Design review of a minibinder against NADPH-dependent 7-cyano-7-deazaguanine reductase

The target is NADPH-dependent 7-cyano-7-deazaguanine reductase from Vesicomyosocius okutanii subsp. Calyptogena okutanii.

Target sequence: MSSQPNKNLKVFDNPNIERNFIIQINMPEFTCLCPKTGQPDFATLYLEYIADKVCIELKSLKMYIWSYRSKGEFHEAVTNKILDDLIQISNPRFMRLKAIFNVRGGIYTTIIAEYQQKNWTFKTKIDLQYQG

Starting binder, 63 residues: GEDTRRVIAEFEITDENGERHTLTLNDGVAKSIPLSVLKSPEFRAALRAAFGERAEEILRRAQ

All structures and mutation effects described here are inferred from computational prediction rather than measured.

Round 1 applies D3V/A46L/A49F to the starting design. The binder's loop residue D3 hydrogen-bonds to target Y115 and the K118 backbone. In its second helix, A46 rests against target I107 and A49 makes a backbone hydrogen bond with target H75. The predicted effect is strongly negative. No reliable bound arrangement emerges; lost polar contacts or crowding by the larger helix residues could be responsible.

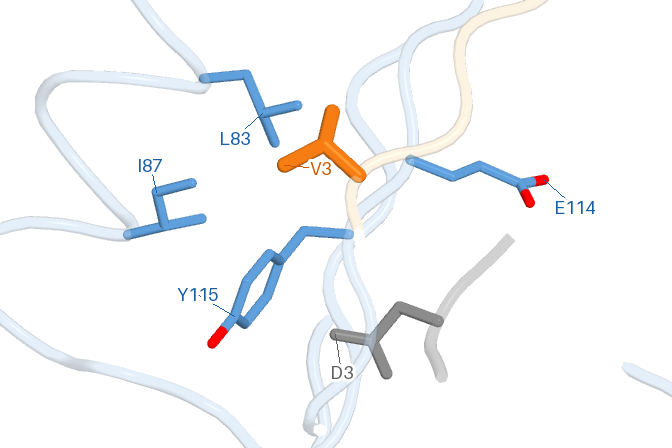
D3V near target I87 and Y115, with the old binder overlaid on the new pose (old side chain gray, new orange, target blue). Here and below, any dashes link polar atoms that lie close in one sampled model; the text follows the consensus of the predictions, so the two can differ.

Round 2 tries T4Y/F11I/G52F. On the binder's first strand, T4 pairs with the backbone of target Q116 and F11 lies against target I107 and T109, while loop residue G52 grazes target F74. The combination is predicted to diminish binding sharply. The binder's placement becomes uncertain, and the three effects cannot be separated.

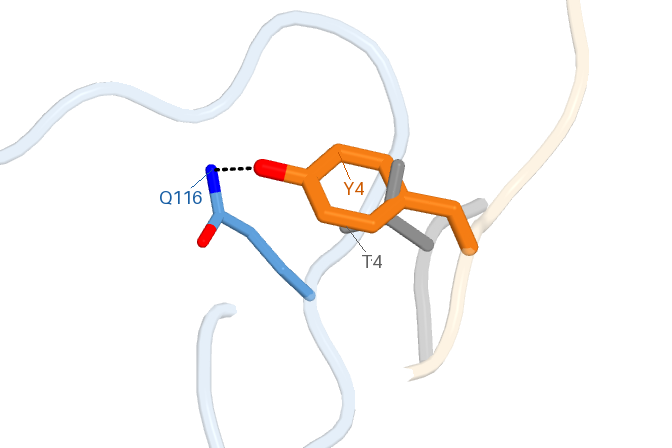
T4Y beside target Q116.

Round 3 makes A50H in the second helix, where the alanine touches target H75 and forms backbone hydrogen bonds with H75 and E76. It is predicted to be highly deleterious. The complex has no dependable model, suggesting that an imidazole ring is too bulky where the two backbones meet.

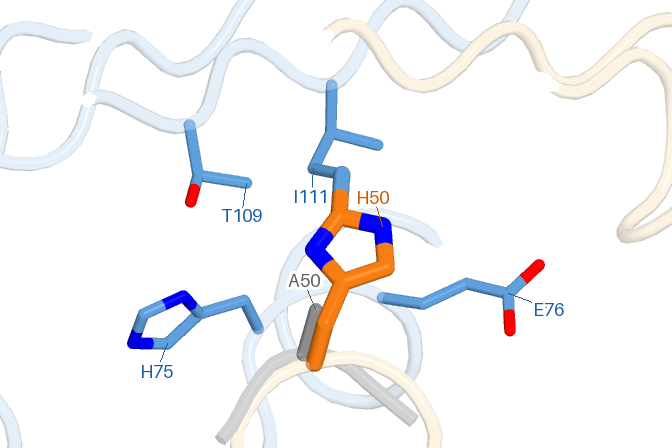
A50H among target H75, E76, T109 and I111.

Round 4 introduces A9Q/T14F on the first strand, where A9 brushes target T110 and I111, and T14 just reaches target G106. Predicted binding is greatly diminished. The binder finds no convincing placement, perhaps because light contact does not mean there is room for a larger side chain.

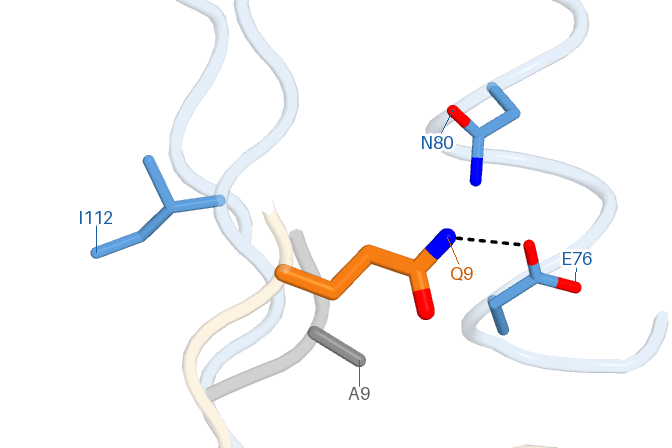
A9Q near target E76, N80 and I112, with the old binder overlaid on the new pose.

Round 5 brings E10R/A49E/A50V to the starting design. Strand residue E10 pairs with the backbone of target T110, while the two alanines hold the binder's helix against target H75 and E76. The set is predicted to be beneficial and becomes the current lead. Those backbone bonds persist, E49 gains a salt bridge with target R104, and V50 reaches target T109 and I111. Binder V7 also meets target E76. Charge pairing and fuller nonpolar packing plausibly contribute, although no mutation is isolated.

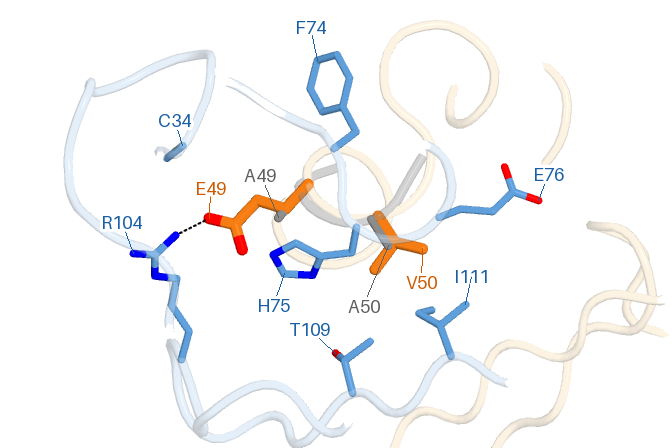
A50V and A49E with target H75, E76, R104, T109 and I111.

Round 6 tests E49A/G52R, replacing the partner of target R104 and the glycine beside target F74. Against the current lead, the predicted effect is negative. A49 keeps its backbone bond but loses the salt bridge. R52 lies against target F74, and binder R6 and I8 reach target Y130. These gains may fail to repay the lost charge pair, or replacing the flexible glycine may carry its own cost.

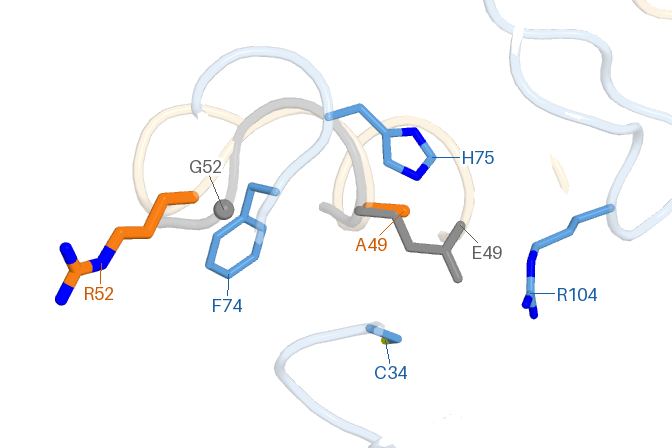
E49A and G52R with target F74, H75 and R104.

Round 7 makes V50H, exchanging the valine nestled against target H75, T109 and I111. This is predicted to diminish binding severely. As in round 3, no trustworthy complex results, reinforcing the inference that the site cannot accommodate a large polar ring.

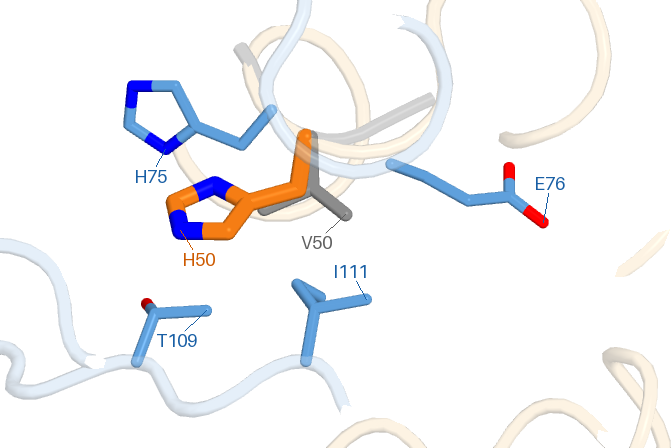
V50H among target H75, E76, T109 and I111.

Round 8 combines T4S/G52F, at the threonine paired with target Q116 and the glycine near target F74. The pair is predicted to be strongly deleterious, leaving the binding mode unresolved. G52F is a suspect because round 2 shares it, but both rounds also remove T4, whose branched side chain generally favors a strand.

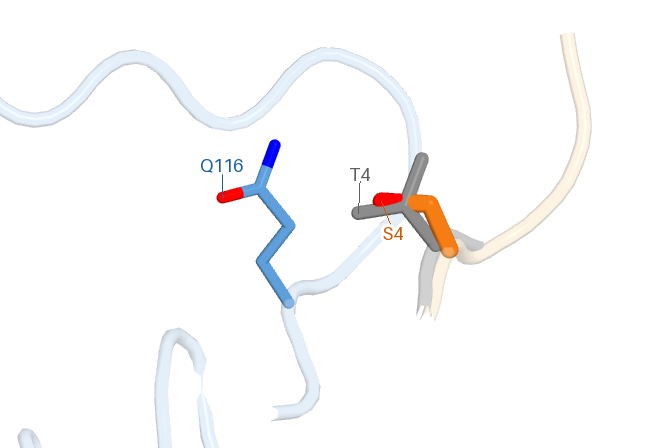
T4S beside target Q116.

Round 9 tries T14P/V50N. T14 skims target G106, and V50 sits against target H75, T109 and I111. The mutations are predicted to diminish binding. N50 adds a hydrogen bond to target H75 but loses I111, while P14 makes only glancing contact. Binder V7 and F11 also lose packing. New polar contacts seem a poor exchange for nonpolar ones here, though proline may also distort the strand.

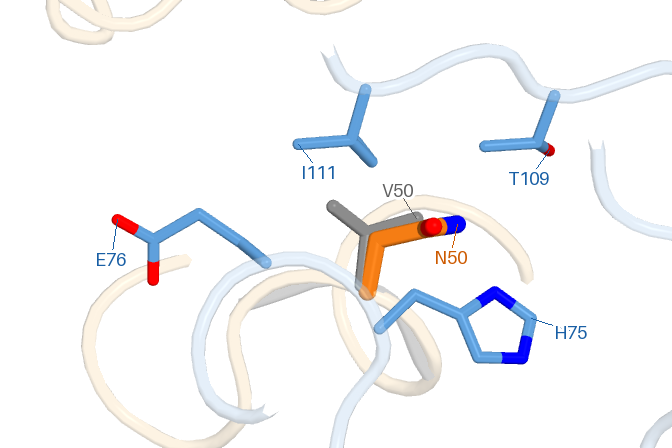
V50N with target H75, E76, T109 and I111.

Round 10 applies I8L/E49A/G52R. Strand residue I8 pairs with the backbone of target I112, E49 bridges to target R104, and G52 borders target F74. The predicted effect is strongly negative, with no credible docked arrangement. Only I8L distinguishes this from the milder loss in round 6, so isoleucine's preference for strands may matter in this background.

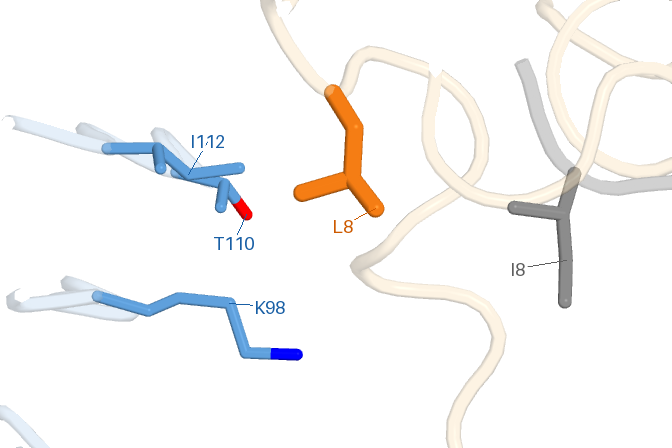
I8L near target K98, T110 and I112, with the old binder overlaid on the new pose.

Round 11 tests V50S/G52R, changing the valine that reaches target T109 and I111 and the glycine by target F74. Binding is predicted to diminish greatly. The model cannot place the binder reliably. Serine probably leaves the valine's space underfilled, but R52 may share the blame.

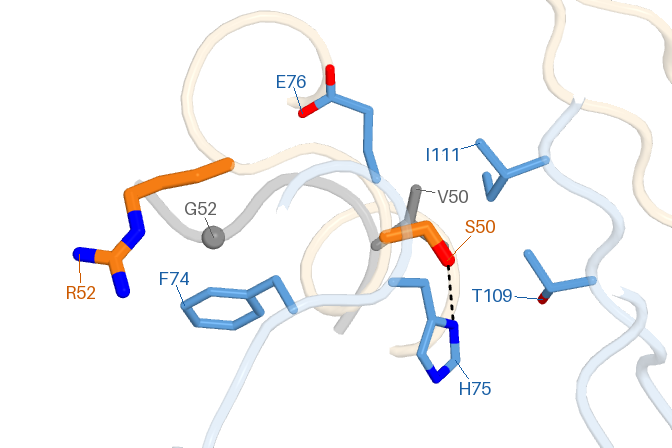
V50S and G52R with target F74, H75, T109 and I111.

Round 12 makes I8L/V50A, at the isoleucine paired with target I112 and the valine touching target H75, T109 and I111. The predicted effect is probably negative. L8 keeps its backbone bond and adds packing with target I112, so leucine can fit. A50, however, loses target T109 and I111, and binder R6 loses its salt bridge to target E114. Either loss could explain a decline.

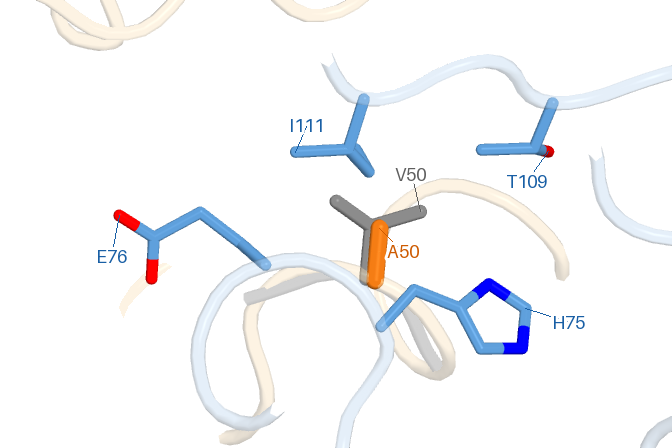
V50A among target H75, E76, T109 and I111.

Round 13 introduces N26E/F51Y. N26, on the binder's second strand, has no consistent target contact, and F51, in the second helix, leans on target E76. The pair is predicted to boost binding and joins the current lead. E26 still lacks a stable partner on the target, and Y51 keeps the same one. Tyrosine's hydroxyl may suit the polar surroundings, but the contacts do not explain the gain.

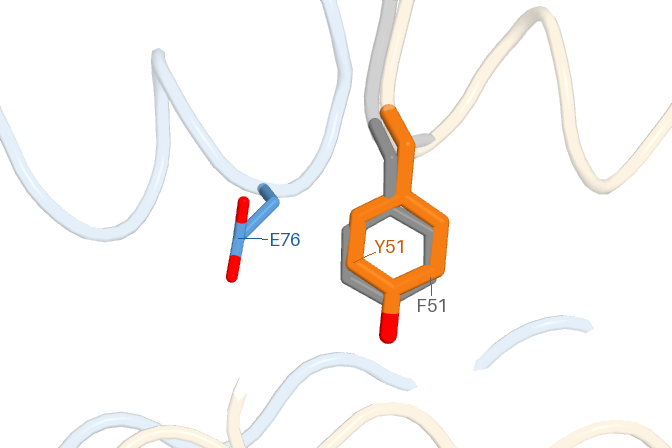
F51Y beside target E76.

Round 14 makes I13L, where the first strand touches target I107. It is predicted to be slightly beneficial and is carried forward. L13 retains that contact, and binder R10 now settles against target T110, possibly reflecting a small adjustment in the strand's fit.

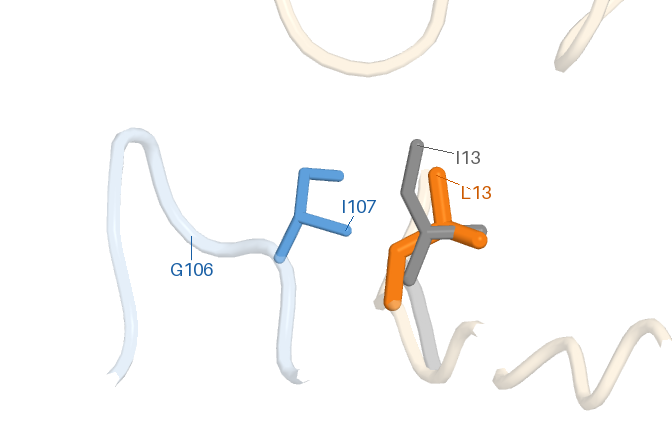
I13L beside target G106 and I107.

Round 15 tries R6L. This strand arginine meets target E114 through a backbone bond, packing and a salt bridge. The mutation is predicted to be neutral, and the current lead stands. L6 keeps only the backbone bond, suggesting that strand pairing matters more here than charge.

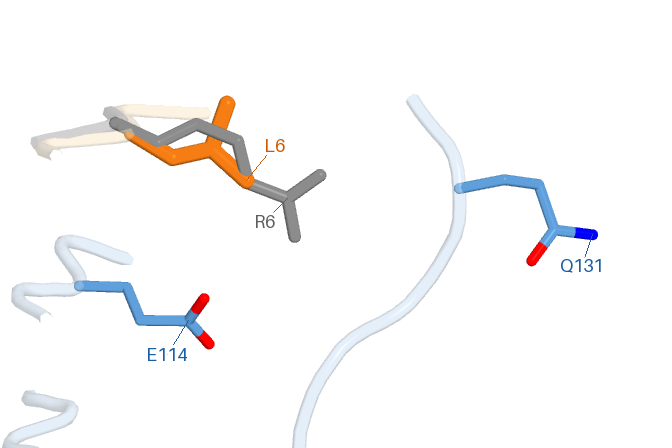
R6L with target E114 and Q131.

Round 16 tests R5Y, replacing the neighboring arginine that forms a salt bridge with target D84. Predicted binding is essentially unchanged, so R5 stays. Y5 rests against target Y115, and binder I8 gains packing, while R6 loses its salt bridge and V7 some contacts. The new packing may roughly offset the losses.

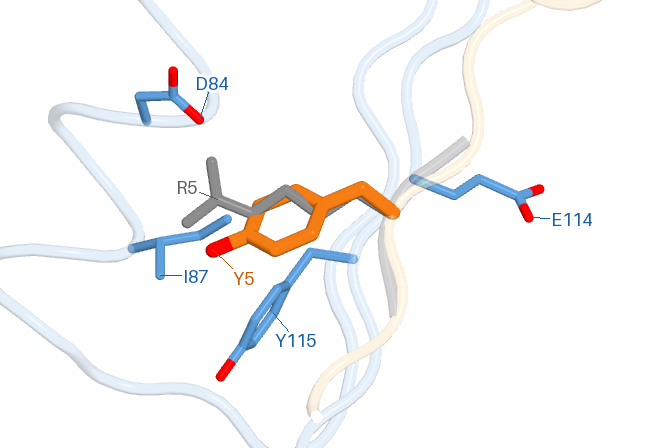
R5Y with target D84, I87, E114 and Y115.

Round 17 applies V7Q/F11R/E49F. V7 touches target E76, N80 and A113, F11 covers target I107 and T109, and E49 pairs with target R104. The set is predicted to be highly deleterious. Q7 hydrogen-bonds to target N80, and R11 bonds to target H75 and T109 and bridges to E76. However, F49 leaves target R104 for K36 and T37, and binder L13 loses target I107. The cost of burying polar groups, along with the lost R104 pairing, may outweigh the new bonds.

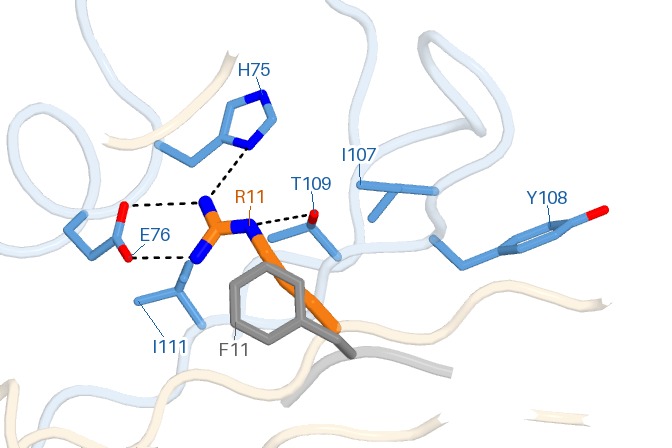
F11R among target H75, E76, I107 and T109.

The best design overall is the lead from round 14, carrying E10R/I13L/N26E/A49E/A50V/F51Y. It is predicted to bind far better than the starting design, with a confidently modelled interface.

Final sequence: GEDTRRVIARFELTDENGERHTLTLEDGVAKSIPLSVLKSPEFRAALREVYGERAEEILRRAQ

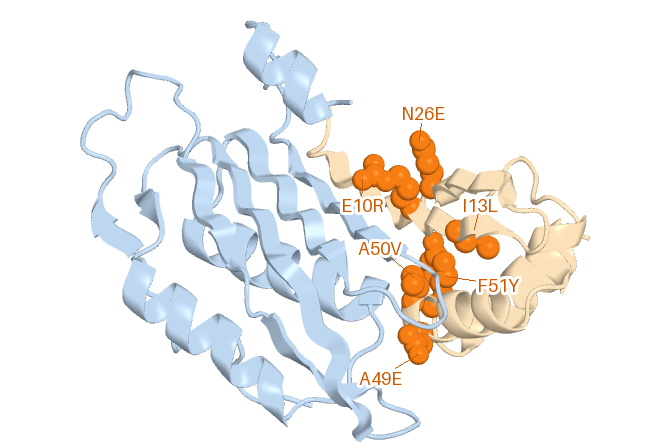
The final complex, with the target pale blue, the binder pale orange and side chains that differ from the start as orange spheres.

The predictions favor a binder whose strand pairs through positions 4, 6, 8, 10 and 12 with the target backbone from Q116 to Y108. Nonpolar V7, F11 and L13 supply packing along it, with target I107 covered by binder F11, L13, E42 and A46. Strand-friendly T4 and I8, and the hydrogen-bonding D3, look prudent to keep, although they are only changed in combinations. The salt bridges from binder R5 and R6 appear replaceable.

On the binder's second helix, the predictions favor a compact nonpolar valine at 50, an acidic residue at 49 facing target R104, and an aromatic residue at 51 against target E76. Histidine at 50 is the clearest thing to avoid. With less certainty, because other mutations accompany them, the predictions also disfavor serine or asparagine at 50, polar replacements at 7 and 11, and bulky residues in place of G52.